Researcher: A phenylalanine sits beside an isoleucine and an asparagine on a helix of our target, UPF0102 protein SFBNYU_009020 from unclassified Candidatus Arthromitus.

The target sequence is: MTTKDIGNLGEILAVKVLLNKNFKIINKNFRSKRGEIDIICSKDNVISFVEVKSICMFKNNFILEPREQINNRKIFKIRNTANYFLTINNLNNIFYKFDLMEIKFWGNKKYSYNYIENIF

The starting nanobody, numbered sequentially, is: QVQLVESGGGLVQAGGSLRLSCAASGSTFTAVLPGWYRQAPGKQRELVATIYLNGDTEYADSVKGRFTISRDNAKNTVYLQMNSLKPEDTAVYYCRHLYYLGGSLDLYWGQGTQVTVSS

In silico complex, binder last:
């Protein structure tokens, strides 16, 4: 199972988690010249720009705090891409936030998640 | 209340073309993020094409170069031109519009139109 396969499965699972939390999915893998946003979704008229991080726990034995998983360069790219999305759709007056969806794989097809709203 | 009506589906031979239309009624406002989705039996609904307000477009990899999305904002109508159709394009095609009015985001789906591509 490759790193790309783990990332793809993580995004599929993240969508399922968000749907179960009554989010509506607006876009997946939205790209601009300045970056990419994994999932754009909404709930209660608030747009969430969601970064998905997949972690393979059976091959990794250290723990990072969720905010330590997104560096300042990545934050800058996510903010610029989100601003582009909002601008091209004339959504400049909507409430929005940046969230992290952490998907942890434990082996034997087991996973867990940690969804952290307003991570930056 | 907005109602979306798809038209233009049907049976077509492989290599043929169809043009789908999605007309919005019950609204005088332009959709923010219109798009076409499709669902084959036993599969999840997938994005086919979307067009942003600025005219930029996005396509699923499986349809790039064969399908073209366009819009007529004055008529609140979105089109999907489908060329070089393949049997794997067989699905129910749905239009989806996002509206943003008075701080409210609302998603509307059409009832769908069947596209069947025979070999």
């Amino acid at each position: 199972m490759t790193t790309k396969d783990i990332g793809n499965l993580g995004e599929i699972l993240a969508v399922k988690v968000l749907l179960n939390k009554n989010f509506k999915i607006i876009n997946k893998n939205f790209r601009s010249k300045r970056g990419e946003i994994d999932i754009i979704c909404s709930k209660d008229n608030v747009i969430s720009f969601v970064e998905v991080k997949s972690i393979c726990m059976f091959k990794n034995n250290f723990i990072l705090e969720p905010r330590e998983q997104i560096n300042n360069r990545k934050i800058f790219k996510i903010r610029n891409t989100a601003n582009y999305f909002l601008t091209i759709n004339n959504l400049n007056n909507i409430f929005y936030k940046f969230d992290l969806m952490e998907i942890k794989f434990w082996g034997n097809k087991k996973y867990s998640y940690n969804y952290i709203e307003n991570i930056f | 209340q907005v109602q979306l009506v798809e038209s233009g589906g049907g049976l077509v031979q492989a290599g043929g073309s169809l043009r789908l239309s999605c007309a919005a009624s019950g609204s005088t406002f332009t959709a923010v993020l219109p798009g076409w989705y499709r669902q084959a039996p036993g599969k999840q609904r997938e994005l086919v094409a979307t067009i942003y307000l600025n005219g930029d477009t996005e396509y699923a990899d499986s349809v790039k170069g064969r399908f073209t999305i366009s819009r007529d904002n004055a008529k609140n109508t979105v089109y999907l031109q489908m060329n070089s159709l393949k049997p794997e394009d067989t699905a129910v095609y749905y239009c989806r519009h996002l509206y943003y009015l008075g701080g409210s985001l609302d998603l509307y789906w059409g009832q769908g139109t069947q596209v069947t591509v025979s070999s």

Modeller: All structures and outcomes here are predictions, untested by experiment. The starting nanobody has no reliable placement on the target.

Researcher: Does the first candidate, leucine 33 to arginine in CDR1 with aspartate 56 to histidine in CDR2, weaken or strengthen binding?

Modeller: It weakens predicted binding. Neither version docks convincingly, so contacts cannot explain why.

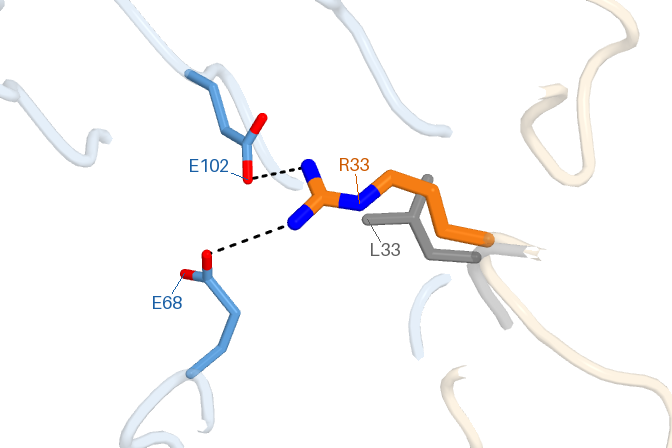
Leucine 33 to arginine near target Glu68 and Glu102, old binder overlaid, with old side chains gray, new ones orange and target residues blue. In every panel, a dashed line is a polar contact in that particular model; a bond that most other predictions lack is treated as absent in the text.

Researcher: Is leucine 33 to tyrosine with aspartate 56 to glutamate bad news?

Modeller: Yes, predicted binding falls, again without a dependable pose to interpret.

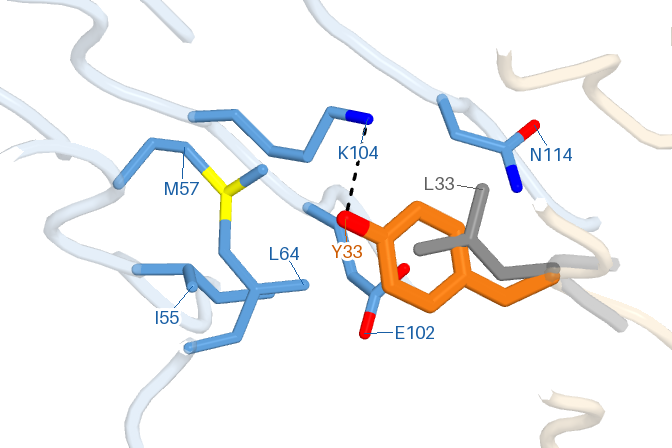
Leucine 33 to tyrosine near target Ile55, Met57 and Leu64, old binder overlaid.

Researcher: Is binding better after tyrosine 100 to glutamine and glycine 103 to arginine, both in CDR3?

Modeller: Better, as modelled, and a credible pose appears. Gln100 rests against the target's Leu91, while Arg103 touches its Phe95 and hydrogen-bonds to its Asn93 backbone. Both edits stay in the best design so far.

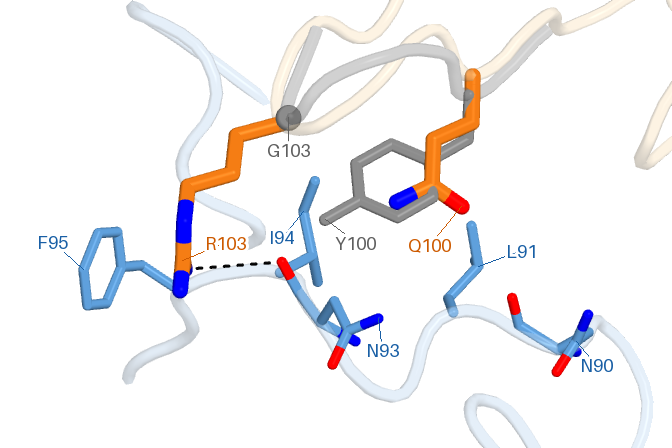
Tyrosine 100 to glutamine and glycine 103 to arginine beside target Leu91, Asn93 and Phe95.

Researcher: What do valine 32 to glutamate, glycine 102 to phenylalanine and leucine 105 to arginine do?

Modeller: They sharply weaken predicted binding, and the pose dissolves. Val32 lay against target Asn89 and Leu91, Gly102 grazed Ile94, and Leu105 covered Ile47 and Ile94. Charges probably suit these greasy surfaces poorly.

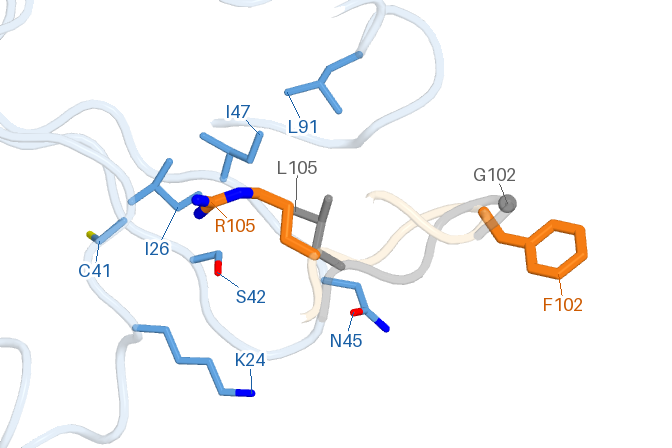
Leucine 105 to arginine and glycine 102 to phenylalanine near target Ile47 and Leu91, on the earlier pose.

Researcher: Is leucine 53 to alanine with glutamine 100 to tyrosine bad news?

Modeller: No, the prediction improves, and both carry forward. The restored Tyr100 extends from target Leu91 to Asn92 and Ile94, hydrogen-bonding to the backbones of the latter two. Ala53 keeps contact with target Asn89 and adds a backbone bond to Ile88. Arg103 leaves target Phe95.

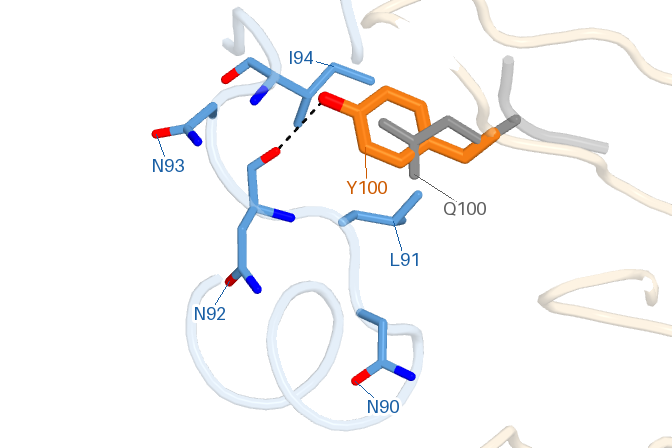
Glutamine 100 to tyrosine beside target Leu91, Asn92 and Ile94.

Researcher: Is binding better after tyrosine 52 to serine, asparagine 54 to tryptophan and arginine 96 to aspartate?

Modeller: No, it is predicted to be far worse, with no settled pose. Tyr52 covered target Phe30 and Ile88, and Asn54 also touched Ile88. Arg96 bonded to the target's Ile25 and Ile26 backbone, a hydrogen-donating role aspartate cannot fill.

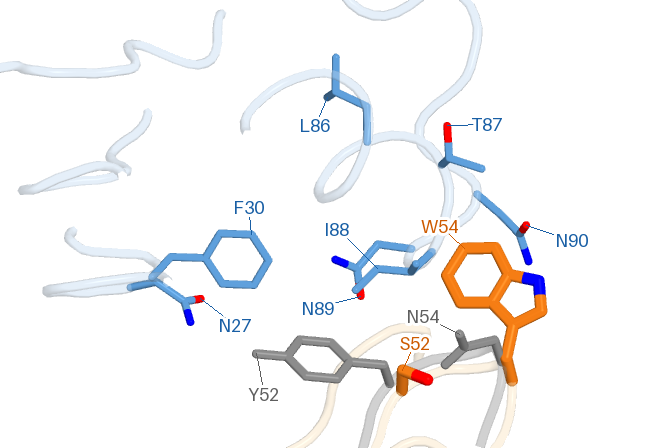
Asparagine 54 to tryptophan and tyrosine 52 to serine near target Phe30 and Ile88, on the earlier pose.

Researcher: Do valine 32 to threonine, tyrosine 52 to phenylalanine and glutamate 58 to glutamine weaken or strengthen binding?

Modeller: They strengthen it in the prediction, and all are kept. Thr32 still touches target Asn89, which Phe52 now reaches alongside Phe30 and Ile88. Glu58 only brushed the target's Phe30, whereas Gln58 hydrogen-bonds to its Asn27 and Lys28 backbone, plausibly because an amide can donate as well as accept. Ala53's backbone bond shifts to target Asn89.

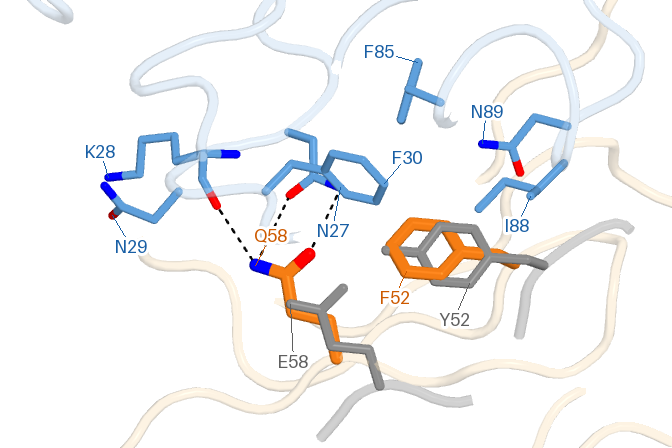
Tyrosine 52 to phenylalanine and glutamate 58 to glutamine beside target Asn27, Lys28, Phe30 and Ile88.

Researcher: Is leucine 33 to proline with leucine 105 to valine bad news?

Modeller: Yes, predicted binding drops steeply and the placement becomes uncertain. Leu33 leaned on target Phe85, and Leu105 on Ile47 and Ile94. Proline may distort the backbone, and valine may be too short.

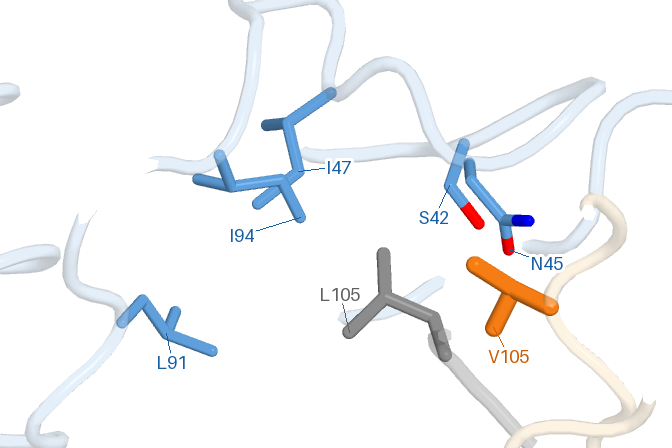
Leucine 105 to valine near target Ile47 and Ile94, on the earlier pose.

Researcher: Is binding better after leucine 33 to histidine, phenylalanine 52 to tryptophan and arginine 103 to alanine?

Modeller: No, far worse as computed, with no trustworthy pose. Histidine brings polarity to target Phe85, and tryptophan may crowd Phe30 and Ile88. Arg103 was only skimming the target.

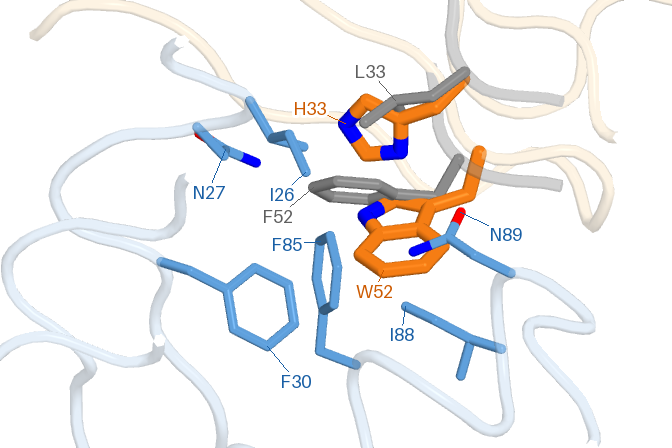
Phenylalanine 52 to tryptophan and leucine 33 to histidine near target Phe30, Phe85 and Ile88, on the earlier pose.

Researcher: What do leucine 33 to phenylalanine, asparagine 54 to aspartate and tyrosine 100 to arginine do?

Modeller: They greatly weaken predicted binding and leave docking unresolved. They alter contacts with target Phe85, Ile88 and the Leu91 loop all at once, so none can be singled out.

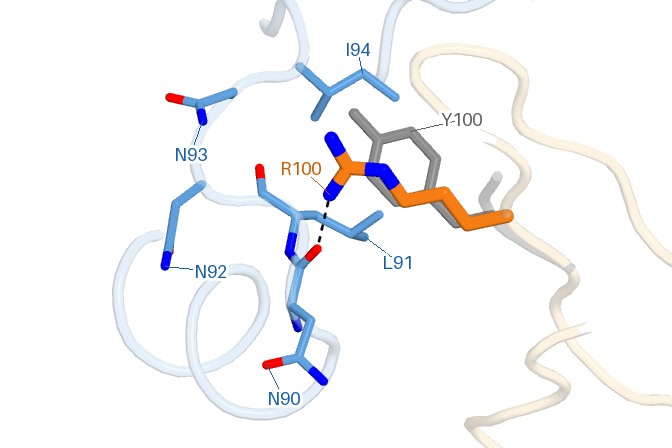
Tyrosine 100 to arginine near target Leu91, Asn92 and Ile94.

Researcher: Are leucine 33 to glutamate, leucine 98 to alanine and tyrosine 100 to phenylalanine bad news?

Modeller: Yes, the predicted loss is large, and no firm pose remains. Glutamate puts charge by target Phe85, alanine shortens a side chain that met Ile26, and phenylalanine lacks the hydroxyl for bonding to Asn92.

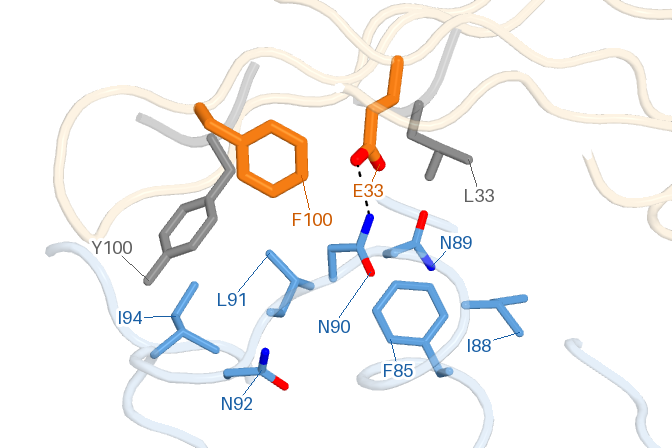
Tyrosine 100 to phenylalanine and leucine 33 to glutamate near target Phe85, Leu91 and Asn92.

Researcher: Is binding better after phenylalanine 52 to tyrosine and tyrosine 100 to arginine?

Modeller: No, much worse in the prediction, though it still docks. Tyr52 gains a hydrogen bond to target Asn27 but leaves Asn89. Arg100 still meets target Leu91 and Ile94, but bonds to the backbone of Asn90 instead of Asn92. Ala53 loses its backbone bond too.

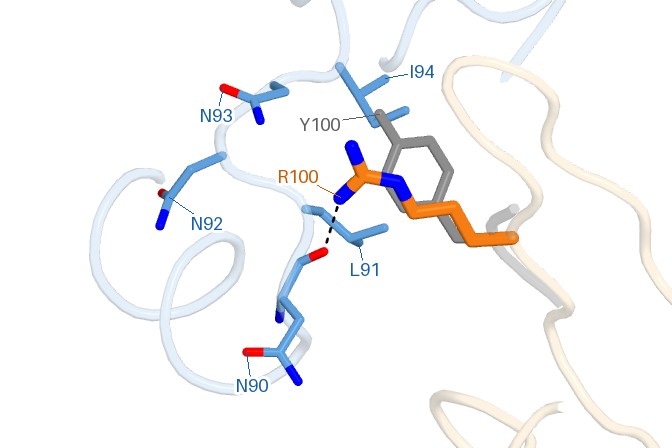
Tyrosine 100 to arginine beside target Asn90, Leu91 and Ile94.

Researcher: Do leucine 33 to isoleucine, proline 34 to alanine and alanine 53 to leucine weaken or strengthen binding?

Modeller: They strengthen modelled binding, and this becomes the best design so far. Ile33 touches target Asn89 as well as Phe85, and the restored Leu53 adds Asn90 while keeping the backbone bond to Asn89. Position 34 makes no lasting contact either way. Fuller coverage of the helix end may be the reason.

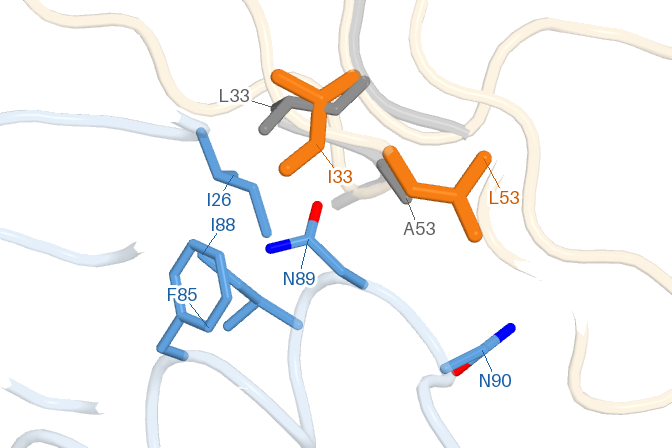
Alanine 53 to leucine and leucine 33 to isoleucine beside target Phe85, Asn89 and Asn90.

Researcher: Is glutamine 58 to asparagine with tyrosine 100 to leucine bad news?

Modeller: Yes, predicted binding falls a long way. The shorter Asn58 bonds to the target's Lys28 and Asn29 backbone but misses Asn27. Leu100 keeps target Leu91 and Ile94 but loses the Asn92 bond, suggesting that grease alone may not suffice.

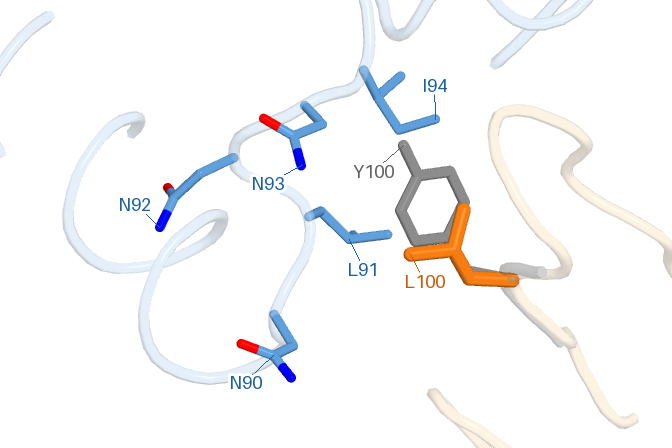
Tyrosine 100 to leucine beside target Leu91, Asn92 and Ile94.

Researcher: Is binding better after isoleucine 33 to leucine and arginine 103 to glycine?

Modeller: No, it is predicted to be worse. Leu33 stays on target Phe85 but trades Asn89 for Ile26, and Gln58 loses its bond to target Asn27. Position 103 is peripheral in both, so contacts say little about its role.

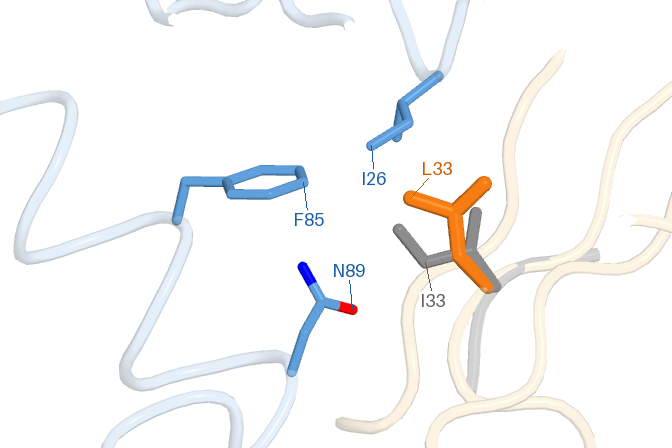
Isoleucine 33 to leucine beside target Ile26, Phe85 and Asn89.

Researcher: What do phenylalanine 52 to histidine, leucine 53 to isoleucine and leucine 107 to asparagine do?

Modeller: They severely weaken predicted binding, leaving no clear pose. Polar groups replace the ring on target Phe30 and Ile88 and the leucine along Lys24. Isoleucine's branching may also disturb the fit at target Asn89.

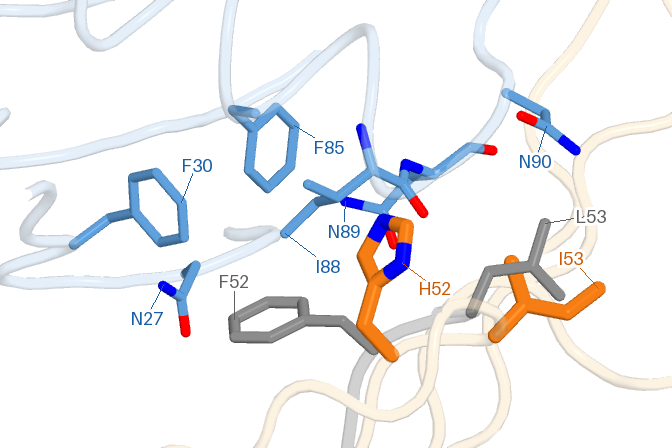
Phenylalanine 52 to histidine and leucine 53 to isoleucine near target Phe30, Ile88 and Asn89, on the earlier pose.

Researcher: Is threonine 32 to asparagine with leucine 53 to valine bad news?

Modeller: Yes, the expected drop is large. Asn32 swaps packing on target Asn89 for a bond to its backbone, but Val53 loses its own bond there and its reach to Asn90. The binder's Asn54 and Tyr100 also lose hydrogen bonds, hinting at a wider shift.

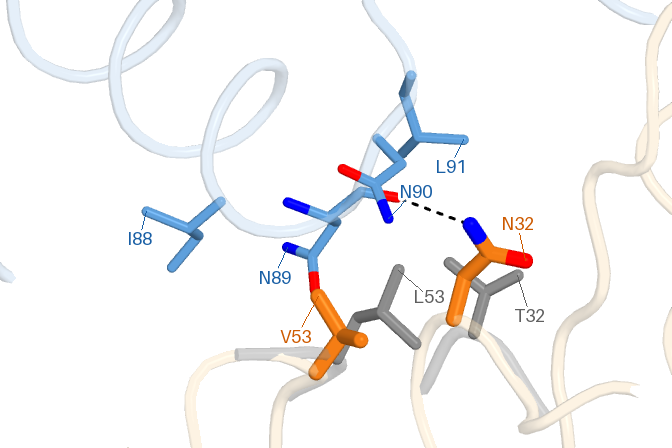
Leucine 53 to valine and threonine 32 to asparagine beside target Ile88, Asn89 and Asn90.

Researcher: Is binding better after tyrosine 100 to histidine and leucine 107 to aspartate?

Modeller: No, far worse as modelled. His100 keeps target Leu91, loses Ile94 and bonds to the backbone of Asn90 rather than Asn92. Asp107 hardly meets target Lys24 despite their opposite charges, whereas leucine lay against it.

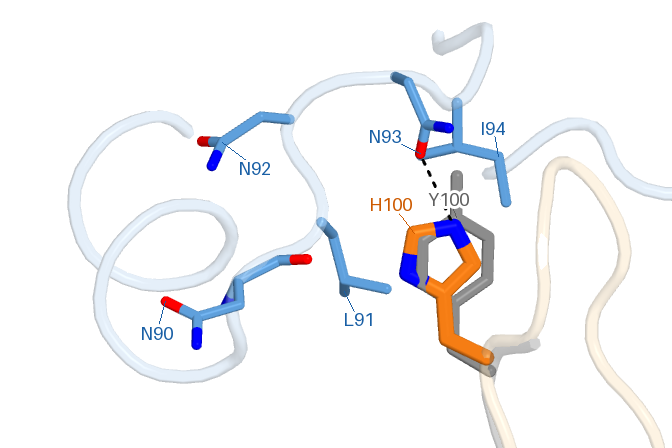
Tyrosine 100 to histidine beside target Asn90, Leu91 and Ile94.

Researcher: Which design is best overall?

Modeller: The one that introduces Ile33 and Ala34 and restores Leu53, also carrying Thr32, Phe52, Gln58 and Arg103. It is predicted to bind far better than the start, with a well-defined interface.

Its sequence is: QVQLVESGGGLVQAGGSLRLSCAASGSTFTATIAGWYRQAPGKQRELVATIFLNGDTQYADSVKGRFTISRDNAKNTVYLQMNSLKPEDTAVYYCRHLYYLGRSLDLYWGQGTQVTVSS

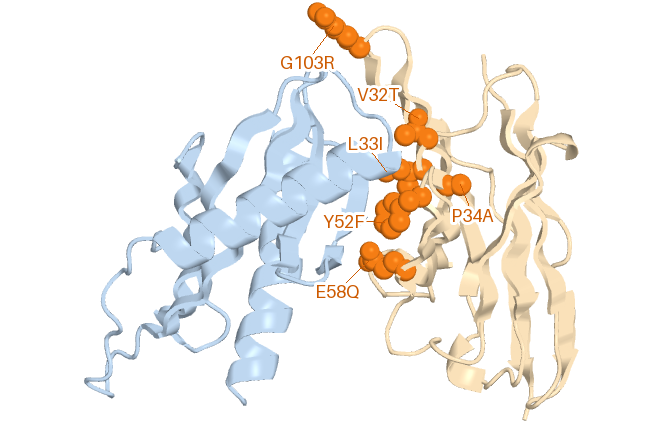
The final complex, target pale blue and binder pale orange, with side chains changed from the start as orange spheres.

Researcher: What does this target want from a binder?

Modeller: The predictions favor nonpolar cover edged with hydrogen bonds, many to backbone. Around the target's helix, that means Ile33 on Phe85, Phe52 across Phe30 and Ile88, and Thr32 and Leu53 at Asn89. The binder's Asn54 and Asp56 bond to target Ile88 and Tyr84, while Gln58 and Arg96 engage the strand from Ile25 to Lys28.

In CDR3, they favor tyrosine at 100, whose ring covers target Leu91 and Ile94 while it bonds to Asn92. Leucines suit 105, over target Ile47 and Ile94, and 107, along Lys24.

They disfavor charged or polar replacements at 33, 105 and 107, tryptophan, histidine or serine at 52, valine or isoleucine at 53, and giving up Tyr100 in this pose. Because every candidate combines edits, these single-position preferences remain inferences.